The target was the DNA-binding domain of a methylated-DNA–protein-cysteine S-methyltransferase, from a family of DNA repair proteins. Its site comprised an exposed loop and the helical surfaces beside it, and the binder was an antibody Fv.

Target sequence: MEQGTFTDQVYQVVARIPYGRVATYGQIAFFIGAPRSARQVGNALSHTPSFLSLPCHRVVNRLGRTAPGWTEQRRLLEGEGVSFRENGTVDLARSLWRPEE

Starting design: VH: QVQLVQSGAEVKKPGASVKVSCRASGYDFVLGSYSWVRQAPGQGLEWMGWIKVDSSRTDYSQKLQGRVTMTTDTSTNTVYMELRTLQSDDTAVYYCARYYGSLEPTDPDYYTMVWGQGTTVTVSS VL: DVVMTQSPLSLPVTLGQPASISCRSSQSLYRSLLGNALNWFQQGPGQSPRRLIYKASNRDSGVPDRFSGSGSGTDFTLKISRVEAEDVGVYYCMQLLHSPDTFGGGTKVEIK

Computed backbone of the complex, before any changes:
């Protein structure tokens, strides 16, 4: 898979994450047919072009943790109604995007 | 309607620092990407860097790397650009610009861009 | 860094006549998902820049229809079908696909 094609597929999936829901890096990698590329998903999102606005705040790791150093991510998610557990992770049982539904 | 209001003109001596503010109104501040662009007298536009508020990502021009820092304050919807170790060739008008680009063509804010009014910074010995 | 080359640098035009400005990039600005990430700006004397065209060919809100953009990949053109006095100023192309974002050197449009 060419890097530009992979990156475009990441952007398309991320753009579709609903308000008030989250997806994991691994889930996104799975949707685009590259299930072992969760790190590359994160890399693609970290290099989004300056003009492109994506709901990157709706992407968390497999444990529901927000991106390190991104202090506003939790605030953005809470503003959308996303619940956090006491340990600071997103309650994935309640908030994980399930596109089949 | 998005508006960007920048801080007032500054006069500085070589070696000093300047911090220019850019306050955004009428838009969701966190969803924006903000660029700083400068223009020396009689010269073209020079990109300095950008900051994405929602990810805290920055990218700076190679020429200015190490001298420029861009930050945000979400409580006041303000973006800052600080340029350190000023030299006379840093004399310019400094503009902030806000970008919003969507993948959805039906989004009413599909591709919008707004410029601030500019801030003149003069560096003289 | 992507180099943006504009021509001509100076463009004297008779009022009411067409004007054409070329912009070439050192790398392709096209992505199938994103289109051509190329903007055109107009800067009048003493004013902030104003976007005219985004994605190479889309006119921004409030921009007169005498302005049009075309091109793809590495070669782009801004056209003014009938130059008016208010069109005097400097025109810049800017690429936004490959950070750092870069501008062309500008084209000064004047009435002769």
């Amino acid at each position: 898979m060419e890097q530009g094609t992979f990156t475009d597929q990441v952007y398309q999936v991320v753009a579709r994450i609903p308000y008030g829901r989250v997806a994991t890096y691994g889930q996104i990698a799975f949707f685009i047919g590259a299930p072992r590329s969760a790190r590359q998903v994160g890399n693609a999102l970290s290099h989004t072009p300056s003009f492109l606005s994506l709901p990157c705040h709706r992407v968390v790791n497999r444990l529901g943790r927000t991106a390190p150093g991104w202090t506003e991510q939790r605030r953005l998610l809470e503003g959308e109604g996303v619940s956090f557990r006491e340990n600071g992770t997103v309650d994935l049982a309640r908030s994980l995007w399930r596109p089949e539904e | 309607q998005v508006q960007l209001v920048q801080s007032g003109a500054e006069v500085k001596k070589p070696g000093a620092s300047v911090k220019v503010s850019c306050r955004a109104s009428g838009y969701d501040f966190v969803l924006g990407s903000y660029s700083w662009v400068r223009q020396a007298p009689g010269q073209g536009l020079e990109w300095m860097g950008w900051i994405k508020v929602d990810s805290s990502r920055t990218d700076y021009s190679q020429k200015l790397q190490g001298r420029v820092t861009m930050t945000t304050d979400t409580s006041t919807n303000t973006v800052y650009m600080e340029l350190r170790t000023l030299q006379s060739d840093d004399t310019a008008v400094y503009y902030c610009a806000r970008y919003y680009g969507s993948l959805e063509p039906t989004d009413p804010d599909y591709y919008t861009m707004v410029w601030g009014q500019g801030t003149t910074v003069t560096v003289s010995s | 860094d992507v180099v943006m080359t504009q021509s001509p640098l100076s463009l004297p035009v008779t009022l009411g006549q067409p004007a054409s400005i070329s912009c070439r990039s050192s790398q392709s600005l096209y992505r199938s998902l994103l289109g051509n990430a190329l903007n055109w700006f107009q800067q009048g004397p003493g004013q902030s820049p104003r976007r005219l065209i985004y994605k190479a060919s889309n006119r921004d809100s409030g921009v007169p229809d005498r302005f049009s953009g075309s091109g793809s990949g590495t070669d782009f053109t801004l056209k003014i079908s009938r130059v008016e006095a208010e069109d005097v100023g400097v025109y810049y192309c800017m690429q936004l696909l490959h950070s750092p974002d870069t501008f062309g050197g500008g084209t000064k449009v004047e009435i002769k």

Numbering runs sequentially along each chain; binder residues carry VH or VL, and the others belong to the target. Every structure here, like every gain, loss or lack of change, is a computational estimate rather than a measurement.

At the start, both chains surrounded the loop from Thr48 to Ser53. VL also reached the helix bearing Asp8, Tyr11 and Gln12, while VH extended toward Trp70 and Leu76.

The first mutant, with tyrosine in place of both VH Val30 and VL Asp101, was expected to hurt binding. The valine had rested against Leu76, and the aspartate had hydrogen-bonded to Ser50. The mutant could not be placed reliably on the target, so crowding by either ring remained only a possibility.

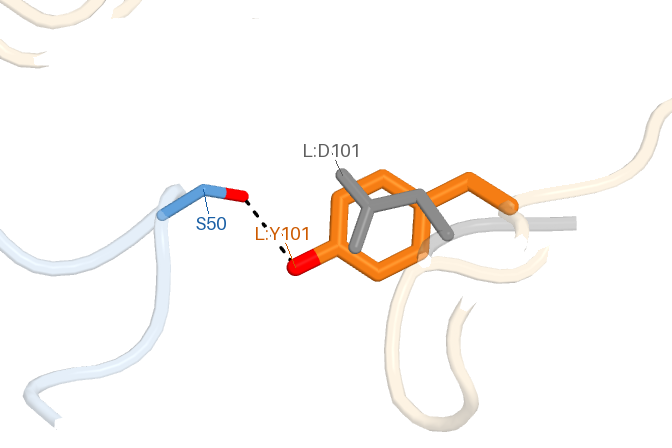
Tyrosine in place of VL Asp101 near Ser50, with the old side chain gray, the new one orange and the target blue. The close-ups each come from a single predicted structure, whose polar contacts are dashed; the text counts only contacts that most of the models share.

Methionine in place of VH Tyr99 was expected to help. The tyrosine had packed against Phe51, whereas methionine reached both Phe51 and Ser50, perhaps because a flexible chain followed the loop more closely than a rigid ring. This mutant became the working design.

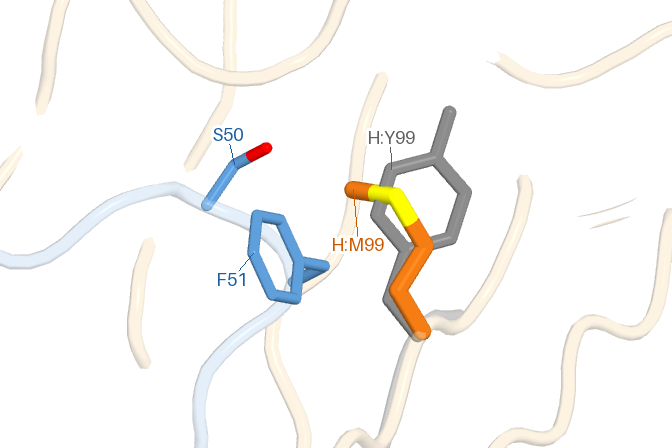
Methionine in place of VH Tyr99, beside Ser50 and Phe51.

Histidine in place of VH Leu31, together with threonine in place of VH Ser33, was expected to help further. The histidine retained leucine's backbone hydrogen bond to Ser53. Threonine kept serine's bond to the Ser50 backbone and added packing there, plausibly through its extra methyl group. Both mutations were carried forward, their separate contributions unresolved by this mutant.

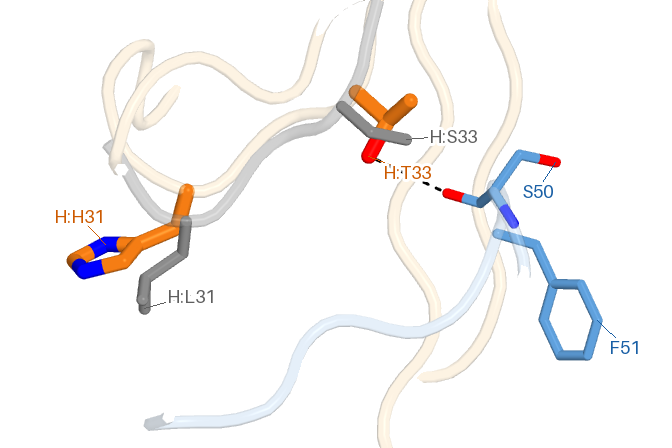
Threonine in place of VH Ser33 and histidine in place of VH Leu31, with Ser50 and Phe51.

With isoleucine in place of VL Leu33, little change was expected. Leucine had lain against Asp8 and Gln12, and its isomer added Tyr11 without apparent benefit. The working design kept leucine.

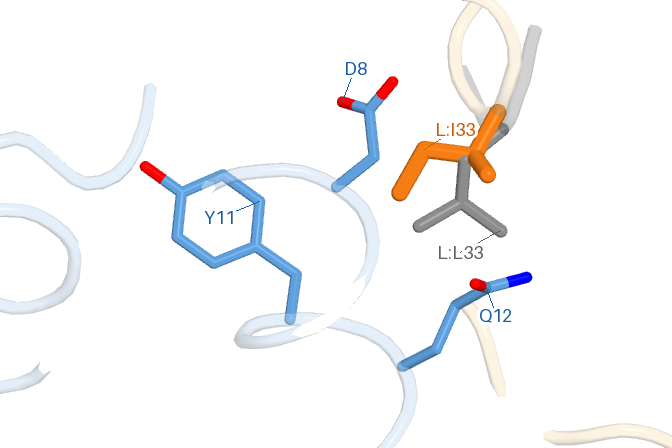
Isoleucine in place of VL Leu33, near Asp8, Tyr11 and Gln12.

Serine in place of VH Thr33 and aspartate in place of VL Arg31 were together expected to hurt badly. Threonine had gripped Ser50, while arginine had touched Gly4 and formed a salt bridge with Asp8. No dependable binding pose emerged, though putting a negative charge near Asp8 was a plausible cause.

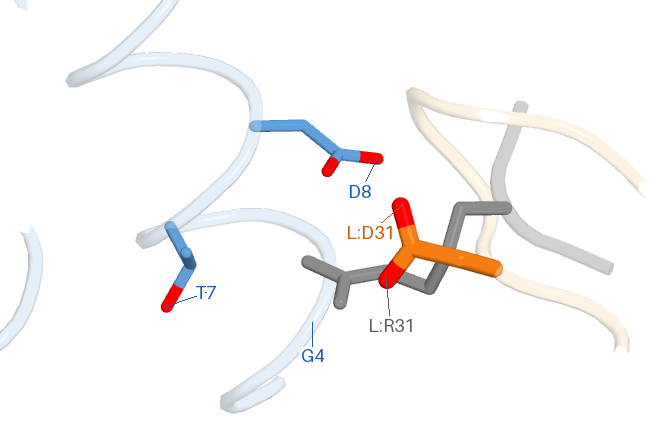
Aspartate in place of VL Arg31, laid onto the earlier design's pose, with Gly4, Thr7 and Asp8.

The next mutant had methionine in place of VH Asp54 and isoleucine in place of VH Met99, a pairing expected to help. At VH 54, a backbone hydrogen bond to Trp70 gave way to packing against His57 and Leu76, a surface that probably suited a nonpolar chain better than a carboxylate. At VH 99, contact shifted from Ser50 to Phe51. Both mutations entered the working design.

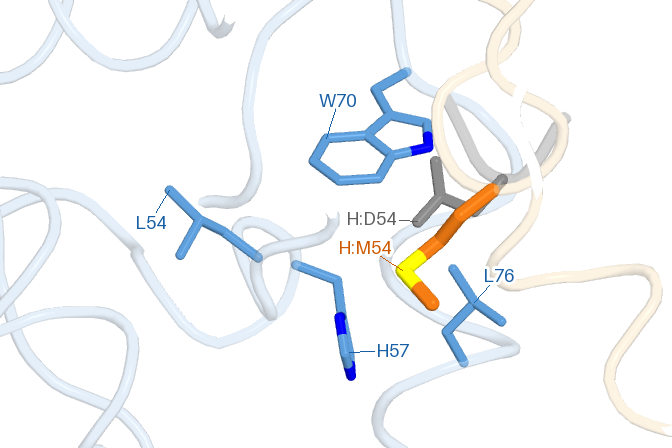
Methionine in place of VH Asp54, among Leu54, His57, Trp70 and Leu76.

Aspartate in place of VL Arg31, now with glycine in place of VL Ser32, was expected to hurt severely. Arginine had bonded to the Gly4 backbone, packed along Gly4, Thr7 and Asp8, and paired with Asp8's charge. Aspartate instead set like charges close together, while glycine gave up serine's hydrogen bond to Asp8. Both changes could have loosened the hold on this helix.

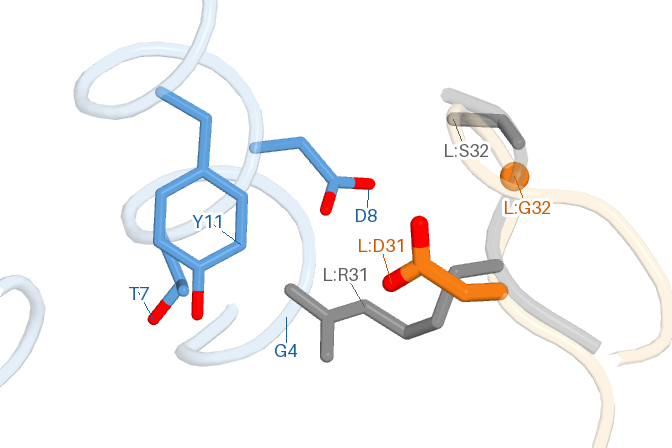
Aspartate in place of VL Arg31 and glycine in place of VL Ser32, with Gly4, Thr7, Asp8 and Tyr11.

Serine in place of VH Thr106 was expected to make little difference. Neither residue touched the target consistently, and threonine stayed.

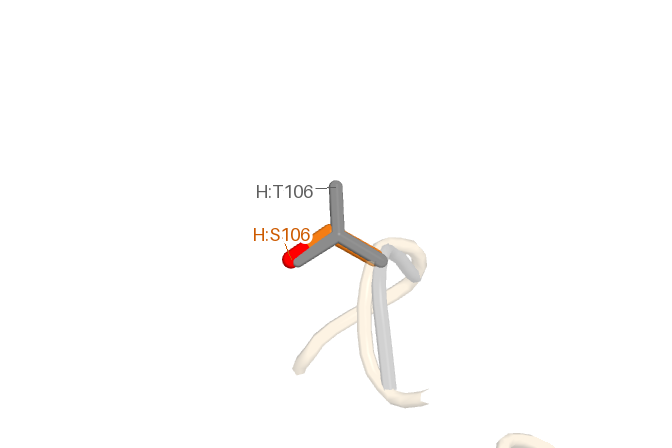
Serine in place of VH Thr106, with no target residue near enough to draw.

A mutant with serine in place of both VH Thr33 and VL Arg31 was expected to hurt. VH Ser33 still bonded to the Ser50 backbone but lost the packing, and VL Ser31 offered Asp8 only a hydrogen bond. The setback was smaller than when the same VH mutation accompanied VL Asp31, suggesting that a neutral residue facing Asp8 cost less than a negative one.

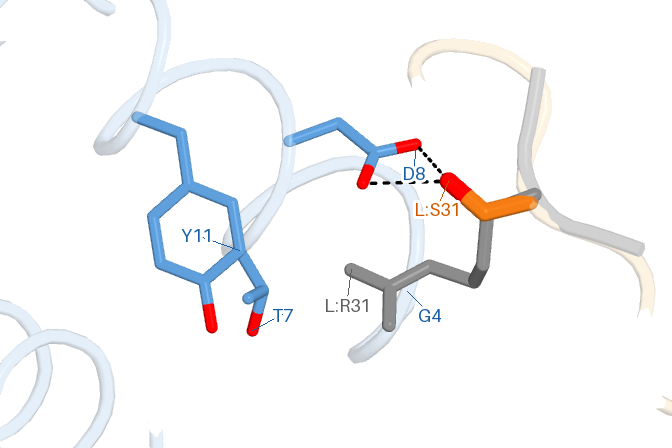
Serine in place of VL Arg31, near Gly4, Thr7, Asp8 and Tyr11.

Restoring leucine in place of VH His31 was expected neither to help nor to hurt. Both bonded to Ser53 through their backbone, which may explain why the side chain mattered little. Histidine was retained, but the earlier paired gain now looked more likely to have come from VH Thr33.

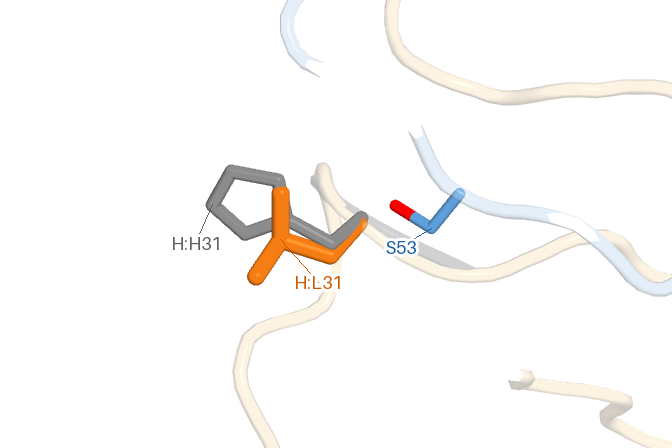
Leucine in place of VH His31, beside Ser53.

Valine in place of VH Gly101 was expected to hurt greatly. The backbone hydrogen bonds to Phe51 and Ser53 persisted, and valine even added packing against Phe51 and Leu52, so the local contacts did not explain the loss. A branched side chain may have strained a close approach that glycine made easily.

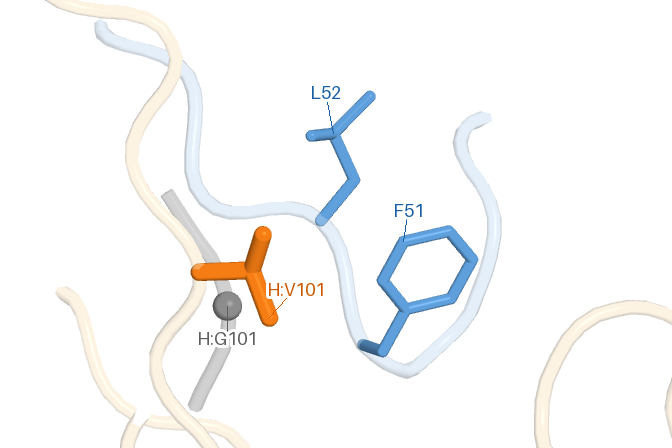
Valine in place of VH Gly101, with Phe51 and Leu52.

For methionine in place of VH Ile99 plus phenylalanine in place of VH Met113, the expected effect was neutral. Methionine touched Ser50 as well as Phe51, and neither residue at VH 113 engaged the target steadily. This hinted, without isolating it, that VH Met54 had driven the gain when VH Ile99 arrived. Neither mutation was kept.

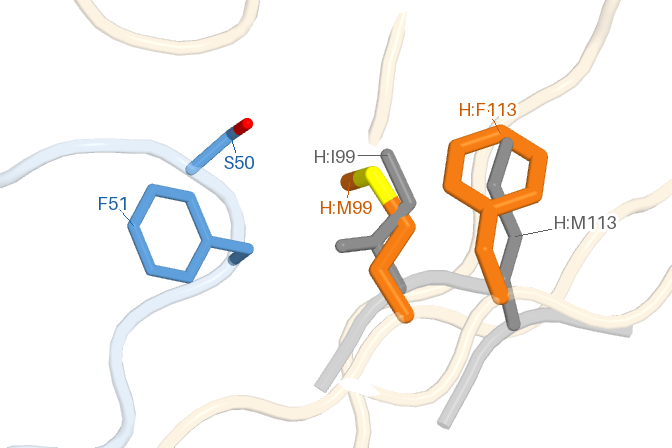
Methionine in place of VH Ile99 and phenylalanine in place of VH Met113, with Ser50 and Phe51.

Proline in place of VH Val30, combined with isoleucine in place of VL Leu96, was expected to hurt. VH 30 had no lasting target contact before or after, and VL 96 still met Phe51, although VL Ala37 no longer did. Altered packing around that ring or a stiffened VH loop could have been responsible.

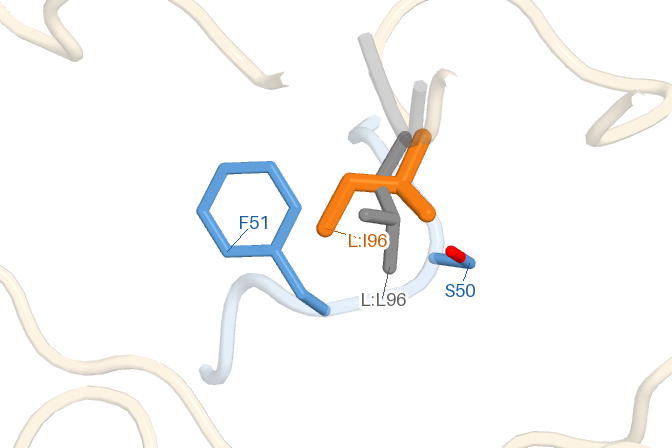
Isoleucine in place of VL Leu96, near Ser50 and Phe51.

Glycine in place of VH Ser55 and serine in place of VH Tyr111 were expected to hurt a great deal. Glycine only grazed Trp70, where serine had packed, and the small replacement for tyrosine no longer held Phe51. Either loss might have mattered.

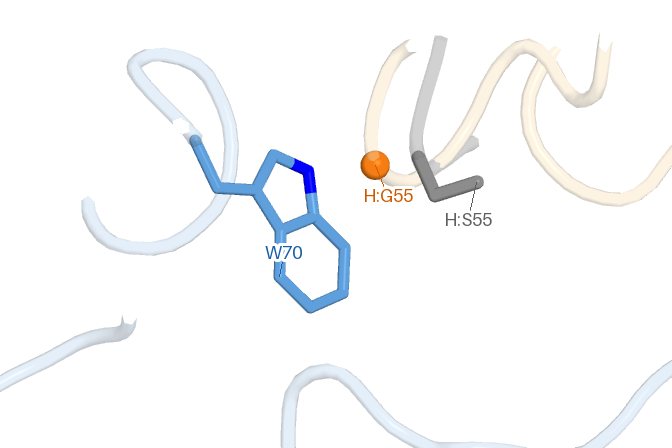
Glycine in place of VH Ser55, beside Trp70.

With glycine in place of both VH Ser55 and VH Tyr111, the mutations were again expected to hurt badly. VH Gly55 now made a backbone hydrogen bond to Trp70, and VH Tyr110 picked up contact with Phe51 as VH 111 lost it, but these evidently did not compensate. Since both mutants changed both positions, the blame could not be divided.

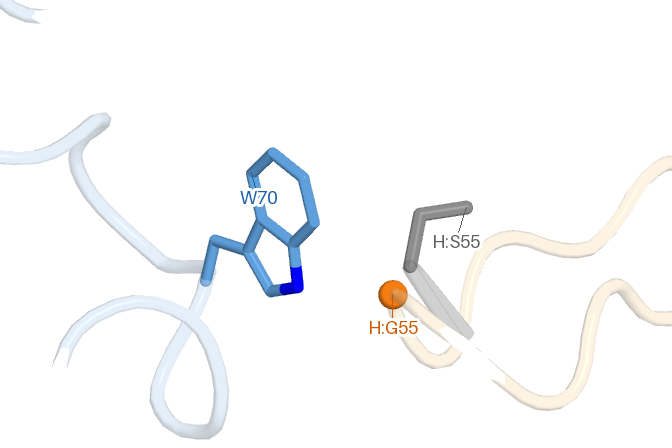
Glycine in place of VH Ser55, shown with Trp70.

Valine in place of VH Thr33, alongside arginine in place of VL Leu33, was expected to hurt substantially. Valine resembles threonine in shape but lacks its hydroxyl; it lost the bond to Ser50 and leaned on Ser53 instead. Arginine touched Asp8 without forming a salt bridge, and leucine's Gln12 packing and backbone bond to Asp8 disappeared.

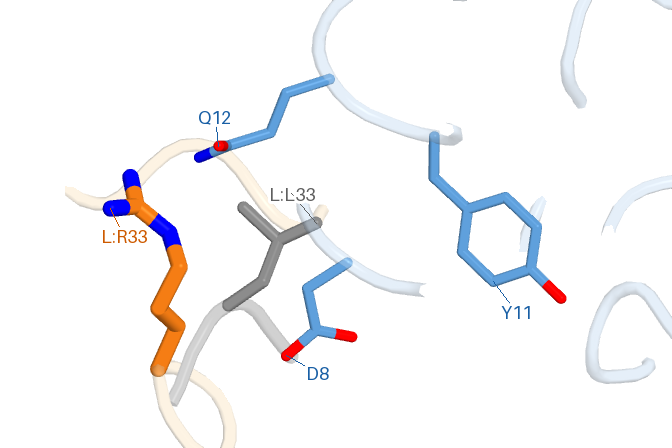
Arginine in place of VL Leu33, near Asp8, Tyr11 and Gln12.

On its own, aspartate in place of VH Thr33 was expected to hurt sharply. Threonine's bond and packing at Ser50 gave way to glancing contacts, and VH Lys52 also lost its hold on Ser50. A carboxylate cannot normally donate a hydrogen bond to a backbone carbonyl, which probably made it a poor substitute for the hydroxyl.

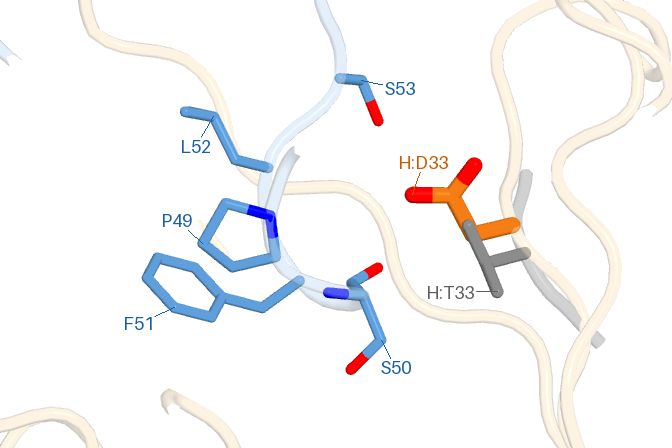
Aspartate in place of VH Thr33, with the loop from Pro49 to Ser53.

Phenylalanine in place of VH Leu103 and isoleucine in place of VL Leu97 were expected to hurt heavily. Phenylalanine kept leucine's partners, Tyr11 and Leu52, while VL 97 went from brushing Pro49 to packing against Phe51. However, VL Arg31 lost packing against Gly4 and Thr7, and VL Leu33 its backbone bond to Asp8. Perhaps the larger ring had nudged the helix away, though neither mutation was tested alone.

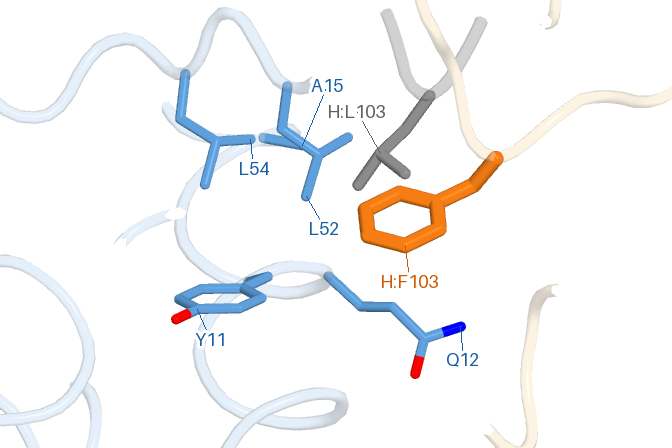
Phenylalanine in place of VH Leu103, with Tyr11, Gln12, Ala15, Leu52 and Leu54.

The best design overall was therefore the sixth mutant, carrying VH His31, Thr33, Met54 and Ile99. It was predicted to bind far better than the start, with moderate confidence in its modelled interface.

Final design: VH: QVQLVQSGAEVKKPGASVKVSCRASGYDFVHGTYSWVRQAPGQGLEWMGWIKVMSSRTDYSQKLQGRVTMTTDTSTNTVYMELRTLQSDDTAVYYCARIYGSLEPTDPDYYTMVWGQGTTVTVSS VL: DVVMTQSPLSLPVTLGQPASISCRSSQSLYRSLLGNALNWFQQGPGQSPRRLIYKASNRDSGVPDRFSGSGSGTDFTLKISRVEAEDVGVYYCMQLLHSPDTFGGGTKVEIK

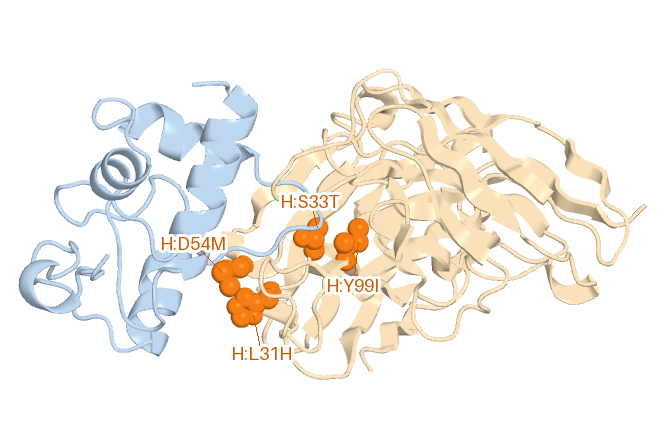
The final complex, with the target pale blue, the binder pale orange and side chains that differ from the start as orange spheres.

Taken together, the predictions favored a close fit to the Ser50–Ser53 loop: a small hydroxyl side chain, preferably threonine, at VH 33, glycine at VH 101, and a nonpolar surround for Phe51, with methionine or isoleucine at VH 99. Mutations made in pairs gave less direct support for keeping VH Ser55, Leu103 and Tyr111 and VL Leu96, and for methionine at VH 54 against His57 and Leu76. On the helix, the predictions favored a positive VL Arg31 facing Asp8, accompanied by VL Ser32 and leucine or isoleucine at VL 33. They argued against negative charge at VL 31 or VH 33, bulk at VH 101, and stripping away the side chains that met Phe51 and Trp70.